The target is the bacterial ribonuclease VapC.

Target sequence: MKDSDKVLVDTSAWIEFFRKKAPYHKAVLELIDSTRICCTGIVLAGLIQGAKSQQEVDVLKEFLQVFDFLPDSTELWEKAGELSRVLRQKGKTIGLSYCYISVVVHANNVQLLTLDKHFEIIGKEIELNLYSFT

Starting binder: DMSILRELYDIVDEIEDDEEEEFDETFEEILRAIDELQEEGIEEITDEDYRYLRRLVQKFMDREISISTFKKQFLSYLLALRLYIFYSNENN

The predicted pose of the binder on its target:
């Protein structure tokens, strides 16, 4: 199983890091130093989607490939769909990408570093270990 | 500007993990390249960034980290410097 000391940094937190915004810049840098970062394909895709040039895409891909990627699977996507459906039944429309990230984090017992409050809502439905700043 | 970052990346990427004698010459080259980068005065790269790079060199020279860890952390930070430039004025 994955080490619970690992932290998945989502797209929102990476953007804060690249913009050198506190407290995310310091937190991400510390995670790089301690070799605690993991990634997933949808986070890479989110960063690529926002890129303005092929040069930026190439650097993003090379940068993120330094970190361990948590595996994707059909089962994880099925669980993301089920989570999205349950949330919708409770009146909460949360995008599938947030649900997928949450299922990946839960399944691998890793922490999630994010700015997005959607994960607080999801955390009421499944155990979700959100990173706490020190 | 970007050519110095690429040069520094290549120097570090090409280090072979267990050749201690070559490390002294390679590290002198790395430190000279950091000095050259700092002299370029790239706006998005701050004194703290240069201190970080030099600290990684010192950690390896002091054997606090392995050559494999040094390469990973150093190369990752060089890519971060390029990304800082890309993200300096825009929300992506």
């Amino acid at each position: 199983m994955k080490d619970s000391d690992k932290v998945l940094v989502d797209t929102s937190a990476w953007i804060e890091f690249f913009r050198k915004k506190a407290p995310y810049h310091k937190a991400v840098l510390e995670l790089i130093d301690s070799t605690r970062i993991c990634c997933t394909g949808i986070v890479l895709a989110g960063l690529i989607q926002g890129a303005k040039s092929q040069q930026e895409v190439d650097v993003l891909k090379e940068f993120l490939q330094v970190f361990d990627f948590l595996p994707d699977s059909t089962e994880l996507w099925e669980k993301a769909g089920e989570l999205s459906r349950v949330l919708r039944q409770k009146g909460k429309t949360i995008g599938l990408s947030y649900c997928y990230i949450s299922v990946v984090v839960h399944a691998n017992n890793v922490q999630l570093l994010t700015l997005d409050k959607h994960f607080e809502i999801i955390g009421k439905e499944i155990e979700l270990n959100l990173y706490s700043f020190t | 500007d970007m050519s110095i970052l690429r040069e520094l990346y290549d120097i570090v990427d090409e280090i072979e993990d267990d050749e201690e004698e070559e490390f002294d010459e390679t590290f002198e080259e790395i430190l000279r390249a950091i000095d050259e980068l700092q002299e370029e005065g790239i706006e998005e790269i701050t004194d703290e960034d240069y201190r970080y790079l030099r600290r990684l060199v010192q950690k390896f020279m002091d054997r606090e980290i392995s050559i494999s860890t040094f390469k990973k952390q150093f190369l990752s930070y060089l890519l971060a410097l390029r990304l800082y430039i890309f993200y300096s004025n825009e929300n992506n």

All structures and binding changes here are computational predictions, unconfirmed by measurement.

Does Q73I+A80P+Y87F hold the target more tightly? On the binder's fourth helix, Q73 hydrogen-bonds to target D33's backbone, A80 meets target F17, and Y87 contacts target I15 and F18 and hydrogen-bonds to E56.

Result: Seemingly not; the design fares far worse, with no reliable pose. Proline may disrupt the helix, though two hydrogen-bonding groups also disappear.

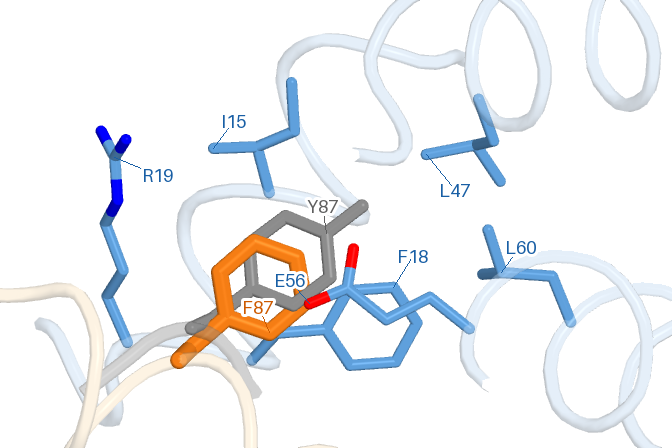
Y87F beside target I15, F18 and E56, with the old side chain gray, the new one orange and target residues blue. These views use one predicted model apiece and draw its polar contacts as dashes; the text counts only contacts that most of the models share.

How does E90Q stack up against the best design so far? Binder E90, in the tail loop, rests against target K52.

Result: Roughly level in predicted binding. Q90 keeps K52 and hydrogen-bonds to target E56, without evident benefit.

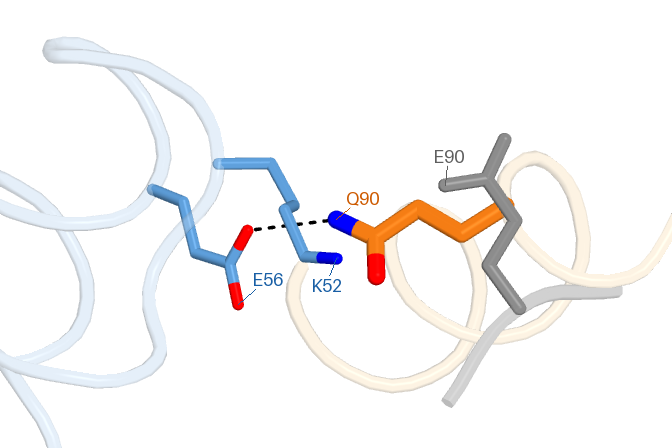
E90Q beside target K52 and E56.

Does Y84H strengthen or weaken the complex? Binder Y84, on helix four, contacts target F17, F18 and K20 and hydrogen-bonds to H25.

Result: It is predicted to strengthen it, and Y84H is carried forward. H84 keeps K20 and hydrogen-bonds to target F18's backbone, which may outweigh the lost contacts.

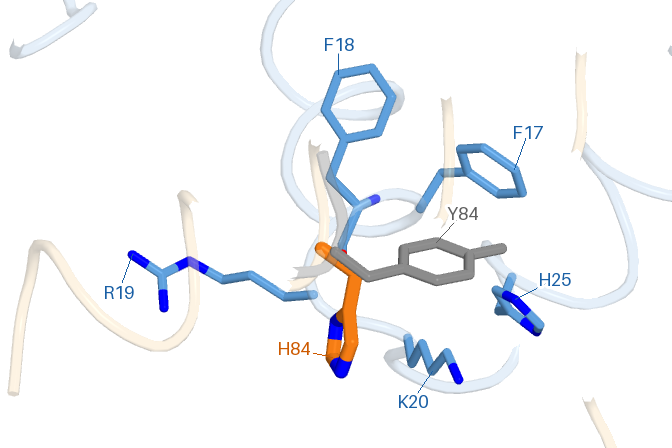
Y84H beside target F18, K20 and H25.

Does D49Q+Y52N+F86K grip more tightly? On binder helix three, D49 forms a salt bridge with target K20, and Y52 meets target L29 and hydrogen-bonds to D33. On helix four, F86 covers target Q55, E56 and V59.

Result: Seemingly not; it does far worse and finds no dependable pose. Removing both aromatic rings and the salt bridge probably costs too much.

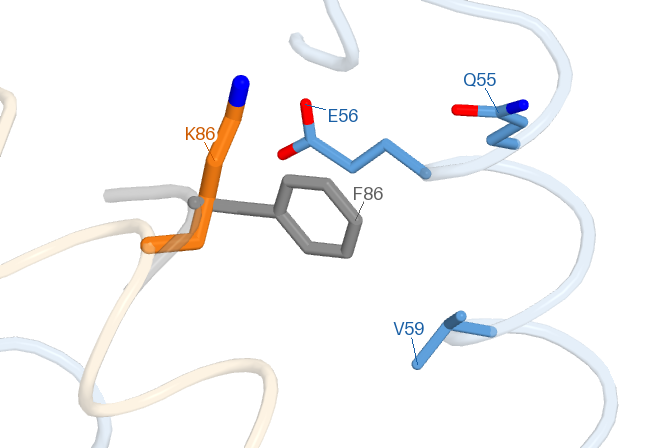
F86K beside target Q55, E56 and V59.

How does D49S, at the binder's salt bridge to target K20, compare with the best design so far?

Result: Behind it in predicted binding. S49 hydrogen-bonds to K20, but a neutral hydroxyl probably attracts lysine less than a carboxylate does.

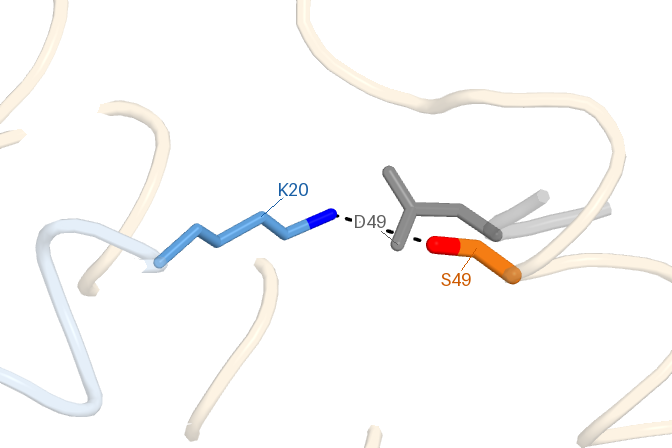
D49S beside target K20.

Does D49G+R82N+E90D strengthen or weaken the complex? Binder D49 pairs with target K20, R82 on helix four touches target V59, and E90 meets target K52 near the like-charged E56.

Result: It is predicted to weaken it greatly. The shorter residues make little contact, and hydrogen bonds from binder Y9, Y52 and Q73 vanish. New contacts elsewhere with target K20 and D33 apparently cannot compensate.

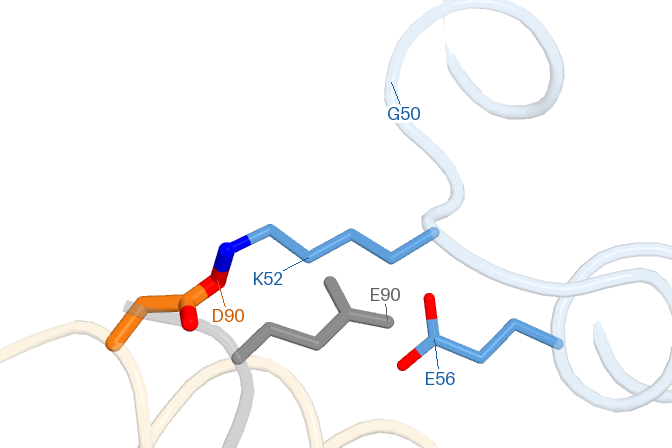
E90D beside target K52 and E56.

Does L79I+L83M+F86Y hold on more tightly? On binder helix four, L79 meets target V59, E62 and F63; L83 meets F18, V59, L60 and F63; and F86 meets Q55, E56 and V59.

Result: Seemingly not; its grip stays similar. I79 adds target V66, while M83 loses F63 and Y86 loses V59. This largely hydrophobic patch appears to tolerate conservative swaps.

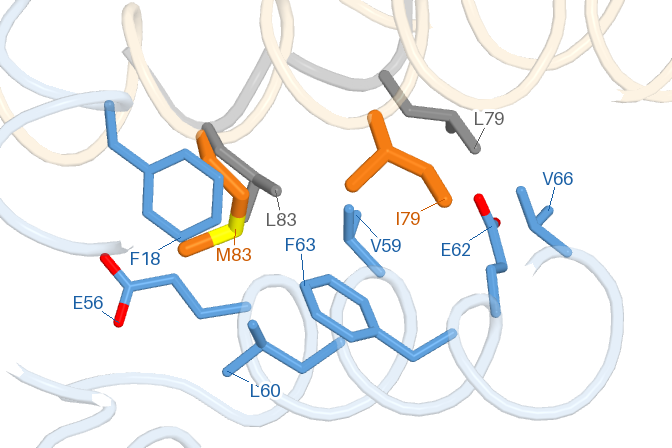
L83M and L79I beside target F18, V59, F63 and V66.

How does R6Y+H84Y+E90Y stack up? Binder R6, on helix one, grazes target E62, H84 bonds to target F18's backbone, and E90 touches target K52.

Result: Behind the best design so far in modelled binding. Y6 only brushes target Q55, Y84 regains its original contacts, and Y90 meets target K52 and E56. Undoing Y84H may contribute, as may binder Y52 losing target L29 and its bond to D33.

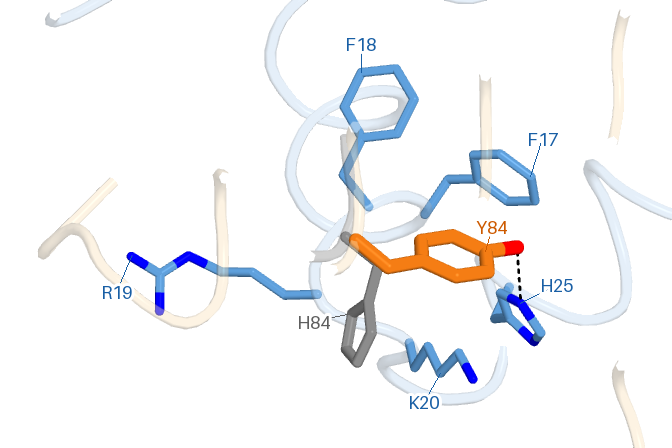
H84Y beside target F17, F18, K20 and H25.

Does S76A+L81Q+H84Q strengthen or weaken the complex? On binder helix four, S76 skims target F63 and V66, L81 skims target K20, and H84 engages target F18 and K20.

Result: The model has it weakening sharply. A76 meets V66, Q81 hydrogen-bonds to K20, and Q84 touches F18 and K20 without the backbone bond. Losing the ring at 84 may matter, but no swap is isolated.

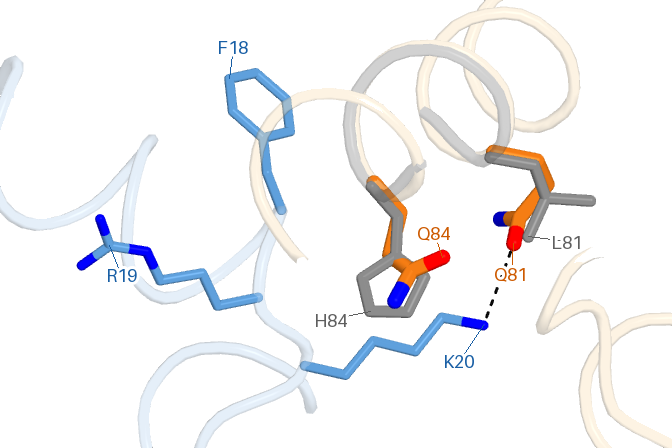
H84Q and L81Q beside target F18 and K20.

Does E44A+Q73S+F86H grip more tightly? Binder E44, in a loop, grazes target K20, Q73 bonds to target D33's backbone, and F86 covers target Q55, E56 and V59.

Result: Seemingly not; its grip loosens. A44 still grazes K20 and S73 bonds to D33, but H86 makes no lasting contact and binder Y87 loses target I15. Histidine may be too small and polar at 86.

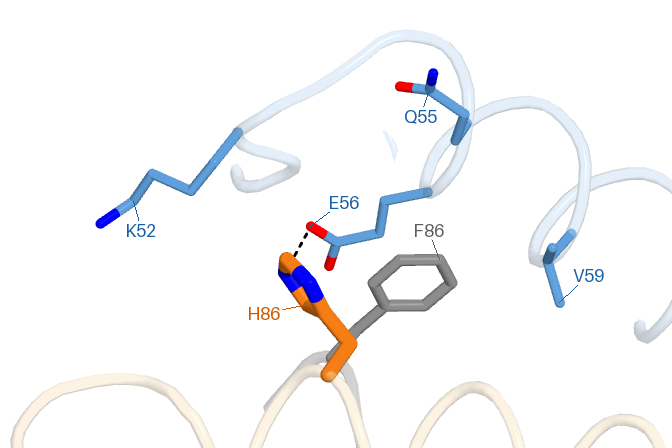
F86H beside target Q55, E56 and V59.

How does A80M+H84D+N91D compare? Binder A80 sits against target F17, H84 engages target F18 and K20, and N91, in the tail, brushes target R19.

Result: Far behind in the prediction, with no trustworthy pose. Methionine may crowd F17, and aspartate may suit the partly hydrophobic surroundings of 84 poorly.

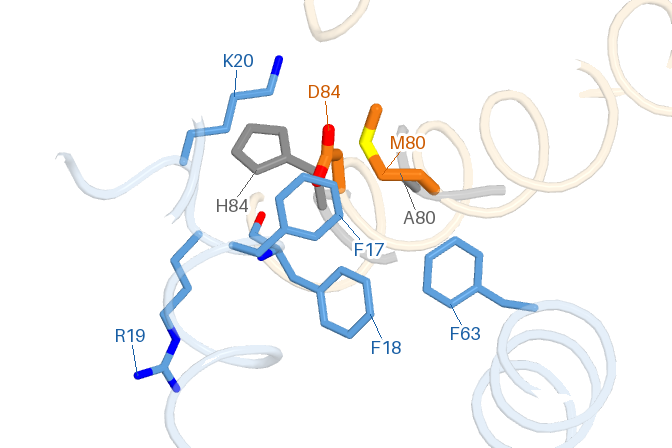
H84D and A80M beside target F17, F18 and K20.

Does Y9R+L83M+H84Y strengthen or weaken the complex? Binder Y9, on helix one, hydrogen-bonds to target E62, L83 meets target F18, V59, L60 and F63, and H84 engages target F18 and K20.

Result: It is predicted to strengthen it, and all three swaps are kept. Binder R9 and R82 now form salt bridges with E62, M83 trades F63 for target E56, and Y84 meets target R19 and K20. Since L83M and H84Y appeared earlier in designs that gained nothing, charge pairing is the likeliest explanation, though Y9R is never tested alone.

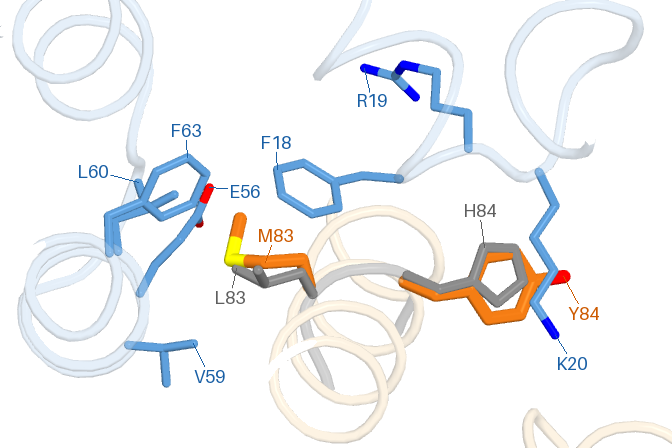
L83M and H84Y beside target F18, R19, K20 and V59.

Does Y52H+L79M+A80E hold on more tightly? Binder Y52 meets target L29 and bonds to D33, L79 contacts target F18, V59, E62 and F63, and A80 faces target F17 and F18.

Result: Seemingly not; it fares far worse, and no convincing pose emerges. Burying glutamate against phenylalanines is one plausible cause.

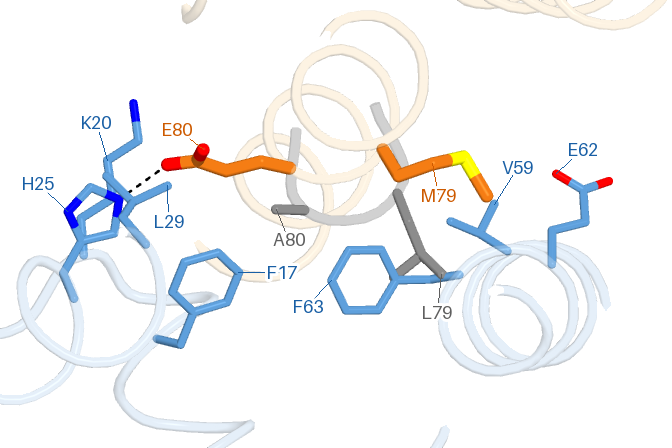
L79M and A80E beside target F17, V59 and F63.

How does Y52F+S76Y+Y87F stack up? Binder Y52 bonds to target D33, S76 touches target I32 and F67, and Y87 meets target I15, F18 and R19.

Result: Far behind the best design so far in predicted binding. F52 loses its hydrogen bond and most contact, F87 keeps its neighbours, and Y76 adds target I37 and V66. The missing hydroxyl at 52 or bulk at 76 could be responsible.

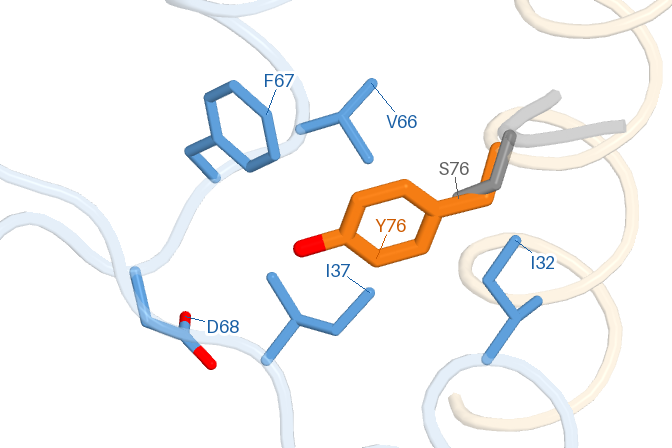
S76Y beside target I32, I37, V66 and F67.

Does A80M+R82K+Y87R strengthen or weaken the complex? Binder A80 faces target F17 and F18, R82 touches target V59 and pairs with E62, and Y87 meets target I15, F18 and R19.

Result: It is expected to weaken it greatly. M80 reaches target L29 and F63, and R87 pairs with target E56 and bonds to L47's backbone. However, K82 loses E62 and binder S76 loses target I32 and F67, perhaps because methionine wedges the surfaces apart.

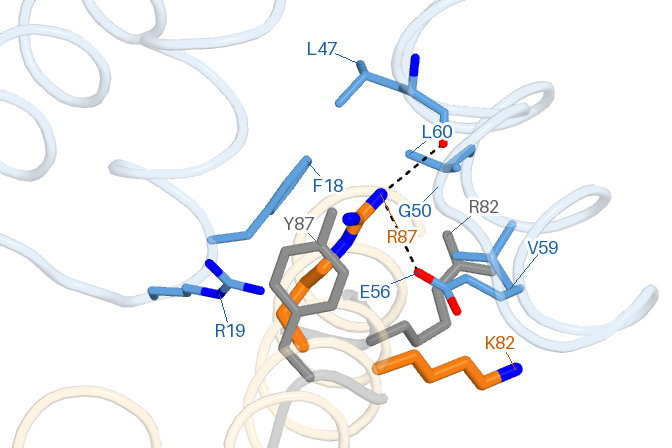
Y87R and R82K beside target F18, L47, E56 and V59.

Does S76G+Y84W+E90R grip more tightly? Binder S76 touches target I32 and F67, Y84 meets target R19 and K20, and E90 lies against target K52 near E56.

Result: Seemingly yes, and all three swaps are kept. G76 makes only faint contact. W84 spans target F17, F18, K20, H25 and L29 and hydrogen-bonds to F17's backbone, while R90 forms a salt bridge with E56. Broader packing and relieved charge repulsion may both help.

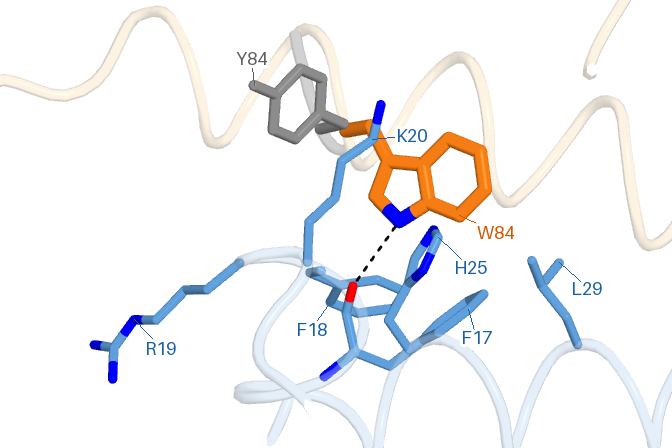
Y84W beside target F17, F18, K20, H25 and L29.

The overall best carries Y9R+S76G+L83M+Y84W+E90R and is predicted to bind far better than the start.

Final binder: DMSILRELRDIVDEIEDDEEEEFDETFEEILRAIDELQEEGIEEITDEDYRYLRRLVQKFMDREISISTFKKQFLGYLLALRMWIFYSNRNN

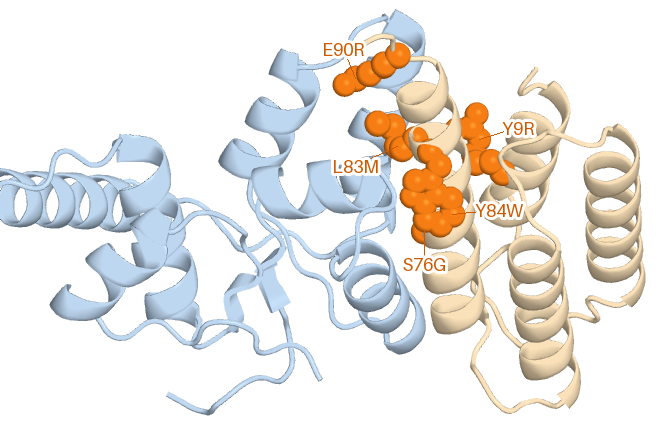
The final complex, with the target pale blue, the binder pale orange and changed side chains as orange spheres.

What does this target want from a binder? The predictions favor a fourth helix presenting hydrophobic residues at 79 and 83 to the target's F18, V59, L60 and F63 patch, with aromatics at 86 and 87. At 84 they favor a ring able to hydrogen-bond to the target backbone, such as histidine or tryptophan. Around this core, they favor arginines at 9 and 82 for target E62 and at 90 for target E56, aspartate at 49 near target K20, and Y52 and Q73 bonding to target D33.

They argue against bulk at 76, replacing alanine at 80, and trading interface aromatics for smaller polar or charged residues, though most of this evidence comes from combined swaps.